Client: The target is a 4'-phosphopantetheinyl transferase family protein from an unclassified Psychrobacter.

Target sequence: MPIIAPMLHHIRYTQLDCQSWCITAQIVTEQPYLKHKHKHKREQQRSGVRQLLQFLLDELGIDDILNDAQFPYQLSNSGYYVCFSHSGDKVAVALSKYRAIGIDIEVQDIPWHVAERFYDDNEVAALAQLTSHEHASVSRLLWQIKESFIKIHQYKLAQGLGKDYSYFIPDLINSTKTESFLTIIADCQTDYHLAVLSPQQTVVIF

Starting minibinder: MSKELKEIIEEIKALIDEYGDSDLDEKEQREFDRKYEKIAKRFNKAKSKQSPEVKKEAEVMVYYKMFKSGVKRADER

Folding the sequences together gives this model.
Amino acid sequence: MPIIAPMLHHIRYTQLDCQSWCITAQIVTEQPYLKHKHKHKREQQRSGVRQLLQFLLDELGIDDILNDAQFPYQLSNSGYYVCFSHSGDKVAVALSKYRAIGIDIEVQDIPWHVAERFYDDNEVAALAQLTSHEHASVSRLLWQIKESFIKIHQYKLAQGLGKDYSYFIPDLINSTKTESFLTIIADCQTDYHLAVLSPQQTVVIF
Amino acid sequence: MSKELKEIIEEIKALIDEYGDSDLDEKEQREFDRKYEKIAKRFNKAKSKQSPEVKKEAEVMVYYKMFKSGVKRADER
């Protein structure tokens, strides 16, 4: 029996610079009730990001295919770097010609006990000083930055989630005040562009 | 990380995948807790043989998998 491909709704396309893009969408399925829901949901998410990548490549006029044999993912012929993310029914894809790119989409806030477990002590201390609204937003943004750098650098989970970005918290607070926020963030003494796309609940590091 | 610990982590991940992103009733939650506790004893023993860095990574990998899969430990309920 053929697998029913998920439908993509609310596709949002953003060009980040000359040769870097991201695209987000929502998966809609007609079969929400299946047993082993998590395994089925992961299959839909995996299919959804690949469909979304194909949509992006078509929009850009790129005739190529994904090589997912190793991280970071790249297109087979052109060598464009690819990164995927998904959260709930949301999917996101980033594409860049220049170097490994990181993207993370999060539809849920990070619970305090999760931040306490994973984040650096300096970050936890700084988060504790914020208002409840700031705390929720900044904690999620820290998670998204950490996930993106893990994918760029292939950090181990404890290493990447535990890196100290507390110095950047003032910029993250400011990022919540606009729909789109572009700035510079450093990791391992290398500068990266950071895009915070608040309506899409998406962070891109490129 | 030892081969033994890696295999136990994969067993835990498989168990989490079976119960993740589901609205578990009390019976299903108790079944998960029972199965998890059996593997957790083996997990704790295997990770205690490892360096502090490897032990921390193993613990983070399991907690991360539970969080991303919407599965809560008994002490989180």

Consultant: Structures and outcomes alike are computed predictions, not laboratory measurements.

Client: In the first step, is E18Y+E57W+F67Y a neutral change to the binder?

Consultant: No, it's predicted to be very detrimental. Originally, E57 hydrogen-bonds to the target's backbone at L157 and A158, F67 fills a hydrophobic patch, and E18 has no lasting contact. The variant can't be placed reliably, so the cause is unclear. Mutations carry forward only when a step improves the prediction.

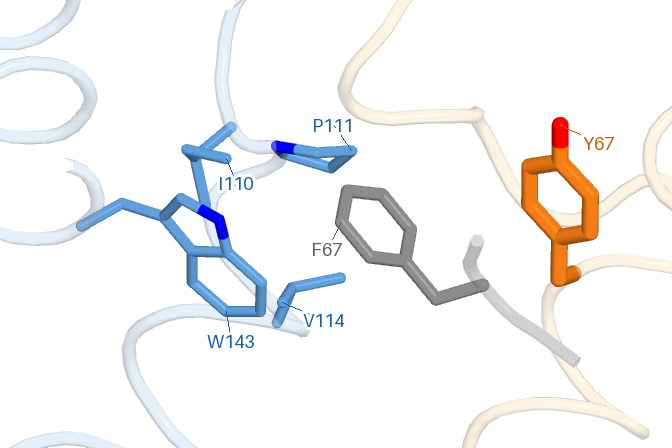
F67Y overlaid on the earlier pose, with the old side chain gray, the new one orange, and target I110, P111, V114 and W143 blue. Only one of the repeated predictions is pictured each time, with dashes for its possible hydrogen bonds; a bond that most other predictions lack is treated as absent in the text.

Client: Tell me whether F67Y+K68S binds better or worse than the start.

Consultant: Worse, by prediction. On helix 3, Y67 gains hydrogen bonds to target E106 and Q108 but leaves V114, and S68 gives up lysine's salt bridge to E106. Either loss may outweigh the gains.

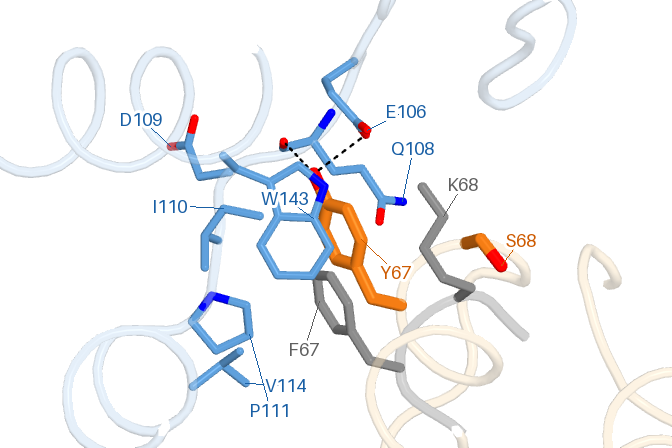
F67Y+K68S beside target E106, Q108, I110 and W143.

Client: Is E57D+F67W+K68N expected to increase affinity?

Consultant: No; a large decrease is expected. W67 stays on the hydrophobic patch, but N68 loses the salt bridge. The shorter D57 pairs with target K156 and apparently can't reach the backbone that glutamate holds.

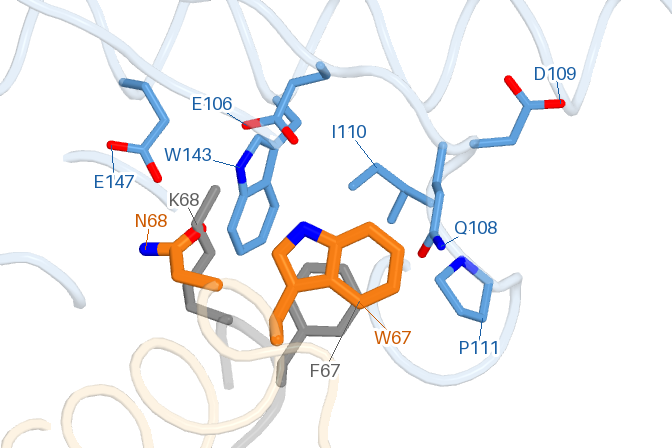
F67W+K68N beside target E106, D109, I110 and W143.

Client: Would D21N+E57I likely compromise the binder's hold?

Consultant: Yes, severely, in the prediction, and no trustworthy pose emerges. The binder's loop residue D21 only grazes the target, so I suspect E57I, which removes a hydrogen-bonding side chain, though neither mutation is isolated.

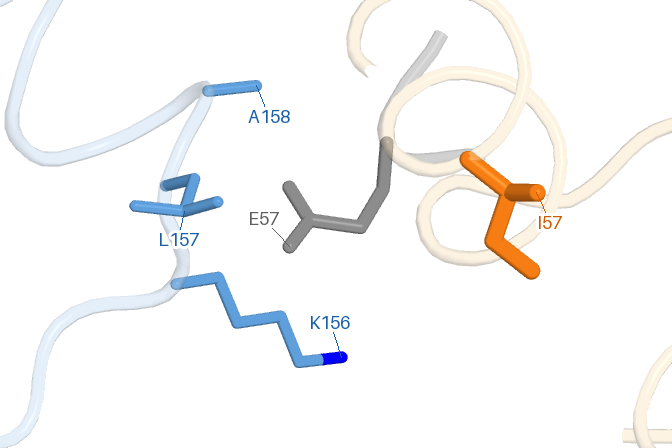
E57I overlaid on the earlier pose, beside target K156, L157 and A158.

Client: Is D21E+V60S+Y64F neutral for binding?

Consultant: No, it's modelled as detrimental. E21 gains a hydrogen bond to target Q45, but on helix 3, S60 loses touch with target L157, and F64 lacks the hydroxyl that bonds to target E147. Either loss could matter.

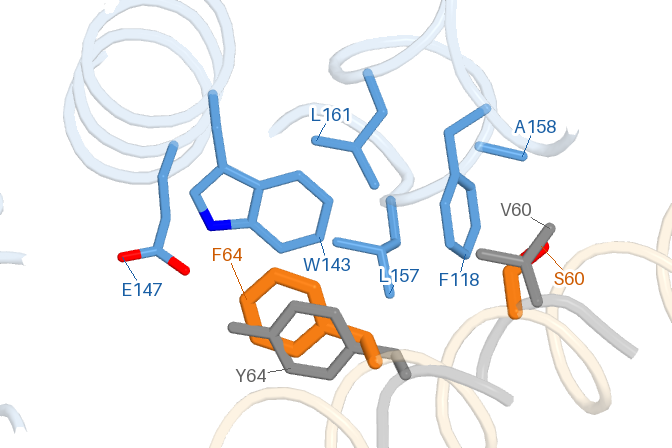
V60S+Y64F among target F118, W143, E147 and L157.

Client: Does D17T+S22A+S69H leave binding better or worse?

Consultant: Neither; predicted binding is about equal. Target H38 loses its hydrogen bonds to the side chains of binder D17 and S69 but gains one to T17's backbone, while A22 barely reaches the target. Binder D21 also pairs with target R42, so this edge seems adaptable.

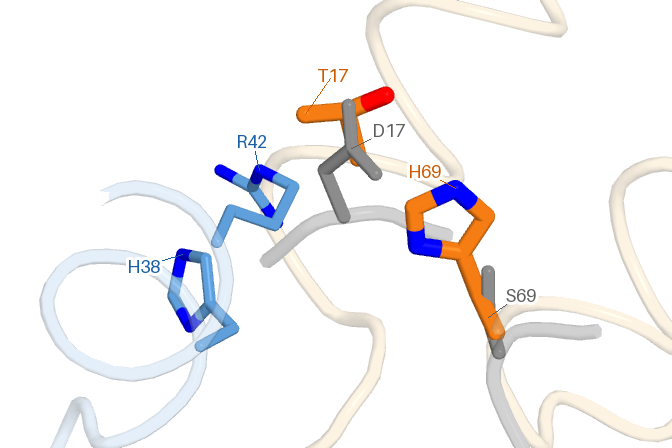
D17T+S69H near target H38 and R42.

Client: Should we expect E57L+V60T to raise affinity?

Consultant: No; a steep drop is expected, with no dependable pose. Leucine can't make glutamate's hydrogen bonds, and threonine adds polarity where valine meets target F118 and L157. Both are plausible costs.

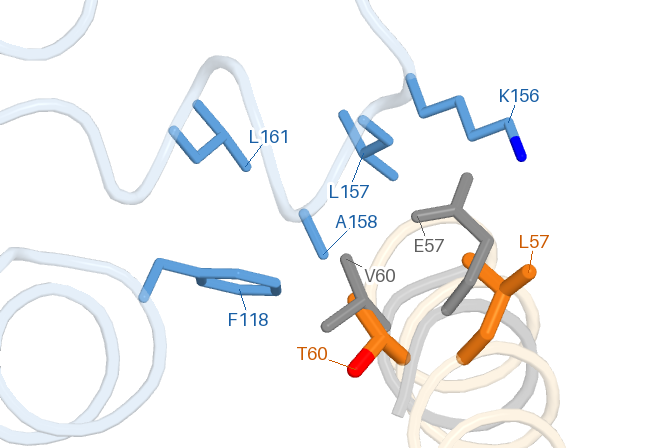
E57L+V60T with target F118, K156, L157 and A158.

Client: Would E57W+S69A likely loosen the hold?

Consultant: Yes, the predicted hold is far weaker. Both mutations remove hydrogen-bonding groups, at 69 the one facing target H38, but the variant's placement is too uncertain to say more.

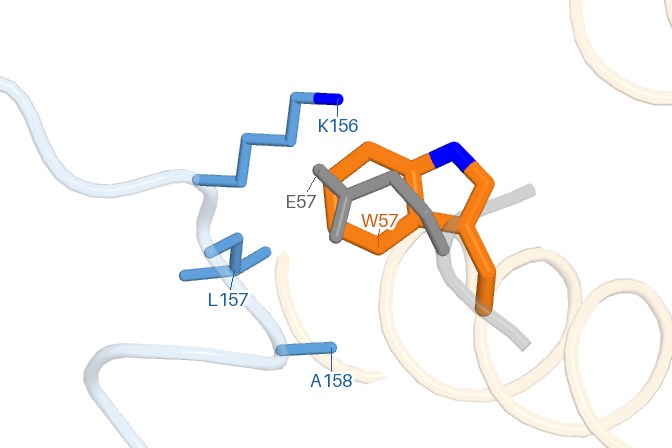
E57W with target K156, L157 and A158.

Client: Is E18K+Y63Q a neutral change?

Consultant: Yes, it's computed as roughly neutral. Position 18, on helix 1, still has no steady partner. Q63, on helix 3, loses contact with target H113 and V114 but stays against R117 and F118, suggesting the aromatic ring is dispensable.

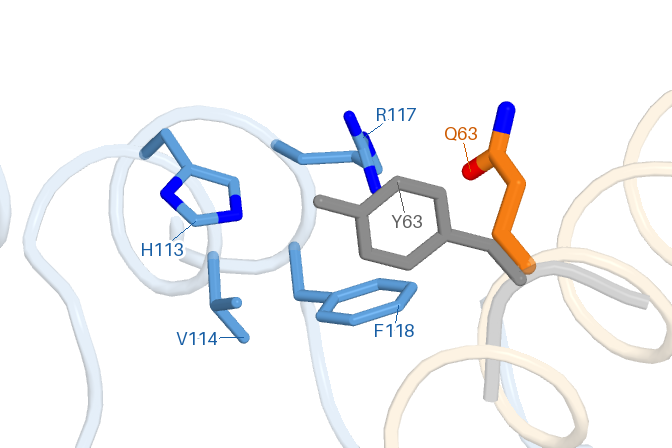
Y63Q beside target H113, V114, R117 and F118.

Client: Tell me whether E57Q+Y63S+Y64E binds better or worse than the start.

Consultant: Far worse, by prediction, and without a credible pose. E64 would put a negative charge where tyrosine bonds to target E147, inviting repulsion, but the uncharged Q57 and small S63 could also contribute.

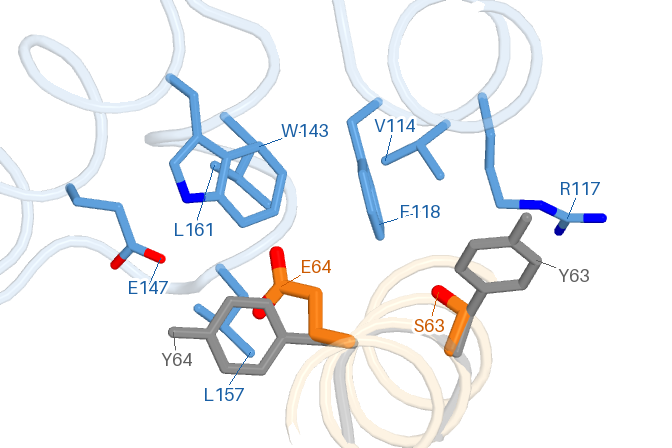
Y63S+Y64E overlaid on the earlier pose, beside target R117, F118, W143 and E147.

Client: Is Y63E+E76Y expected to increase affinity?

Consultant: Yes, an increase is expected, making this the best design so far. E63 lies against the same residues as glutamine but adds a salt bridge to target R117. Loop position 76 only brushes target H113 before and after, so the new charge pair is the likelier, though unproven, cause.

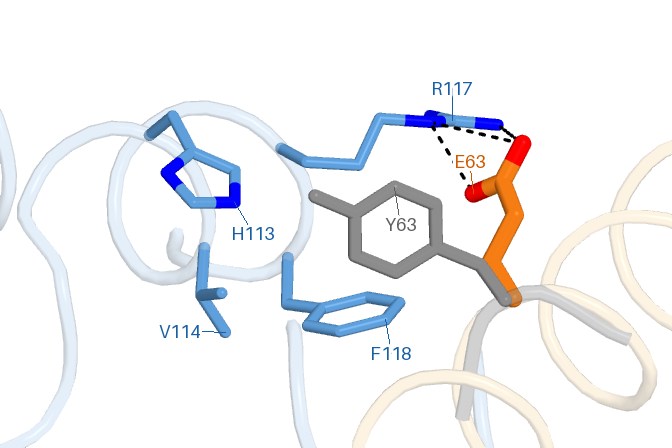
Y63E beside target H113, V114, R117 and F118.

Client: Would adding E18N+E59L+F67Y compromise that design's hold?

Consultant: Yes, the modelled hold weakens. N18 gains a hydrogen bond to target K39, but L59, on helix 3, loses glutamate's salt bridge to target R117. Y67 keeps phenylalanine's neighbours, though its hydroxyl may suit them poorly.

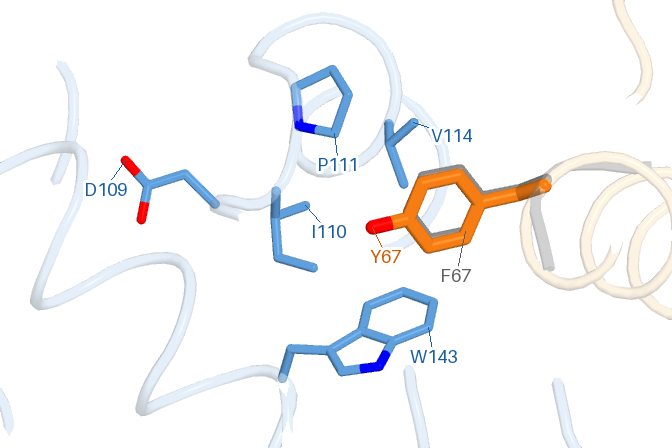
F67Y beside target I110, P111, V114 and W143.

Client: Is G20E+V60A+Y64R neutral as far as binding goes?

Consultant: No, it's predicted to be beneficial, and becomes the best design so far. Where glycine only skims target H38, loop residue E20 forms salt bridges with target K41 and R42. A60 keeps valine's partners. R64 still lies against target W143 and L157, and replaces the hydrogen bond to E147 with a salt bridge. The binder shifts, and its E63 lets go of target R117. The new charge pairs probably compensate, though no mutation can be credited alone.

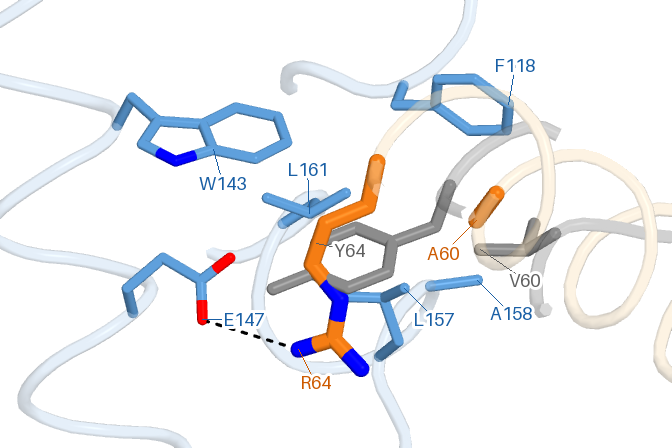
V60A+Y64R among target F118, W143, E147 and L157.

Client: Does K55R+M61Q+F67H leave that design binding better or worse?

Consultant: Much worse, as computed. On helix 3, position 55 has no lasting contact either way, and Q61 loses only a glancing one with target L157. The pose moves and H67 retains none of phenylalanine's packing, making the polar ring my main suspect.

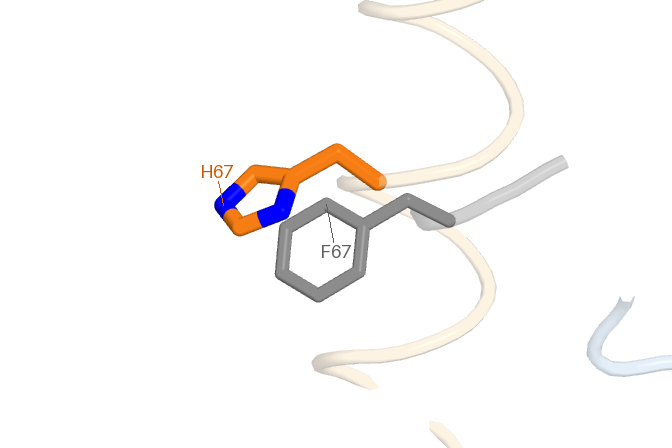
F67H, with the earlier binder overlaid on the new pose.

Client: Should E59K+F67L+K68L raise affinity?

Consultant: No; a large decrease is expected, and the placement is unreliable. K59 would face the like charge of target R117, L68 can't form the salt bridge to target E106, and L67 offers less packing surface. All could contribute.

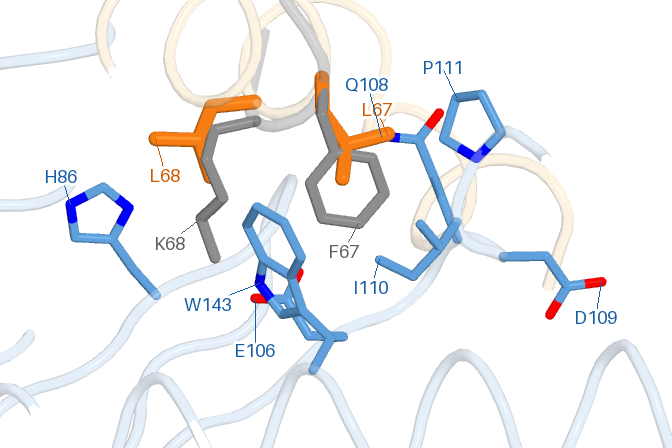
F67L+K68L overlaid on the earlier pose, beside target H86, E106, I110 and W143.

Client: Which design is best overall?

Consultant: The one carrying G20E+V60A+Y63E+Y64R+E76Y, predicted to bind far better than the start, with a confidently modelled interface.

Final sequence: MSKELKEIIEEIKALIDEYEDSDLDEKEQREFDRKYEKIAKRFNKAKSKQSPEVKKEAEAMVERKMFKSGVKRADYR

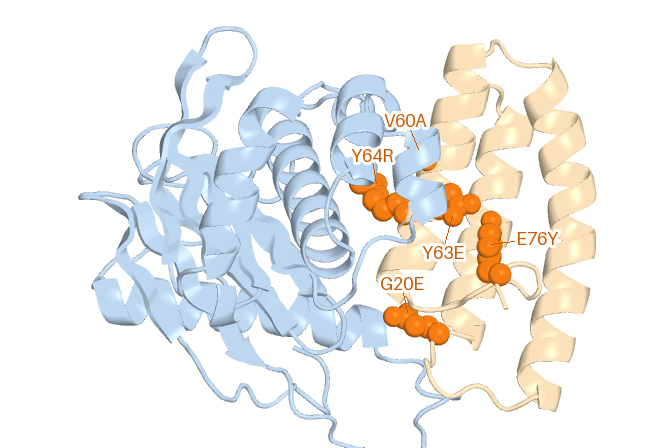
The final complex, with the target pale blue, the binder pale orange and the mutated side chains as orange spheres.

Client: What does this target want from a binder?

Consultant: The predictions favor an interface carried by helix 3, with glutamate at 57 for the target's backbone at L157 and A158, phenylalanine at 67 against target I110, P111 and W143, and a small nonpolar side chain at 60. Around these, they favor complementary charges: binder E59 for target R117, R64 for target E147, K68 for target E106, and loop residue E20 for target K41 and R42. Position 63 is more tolerant, its glutamate ending up bonded to target H113.

They disfavor replacing binder E57, E59, F67 or K68, making position 60 polar, or putting an acid at 64. Every step containing such a mutation fares worse, though always alongside other mutations, so each preference remains an inference.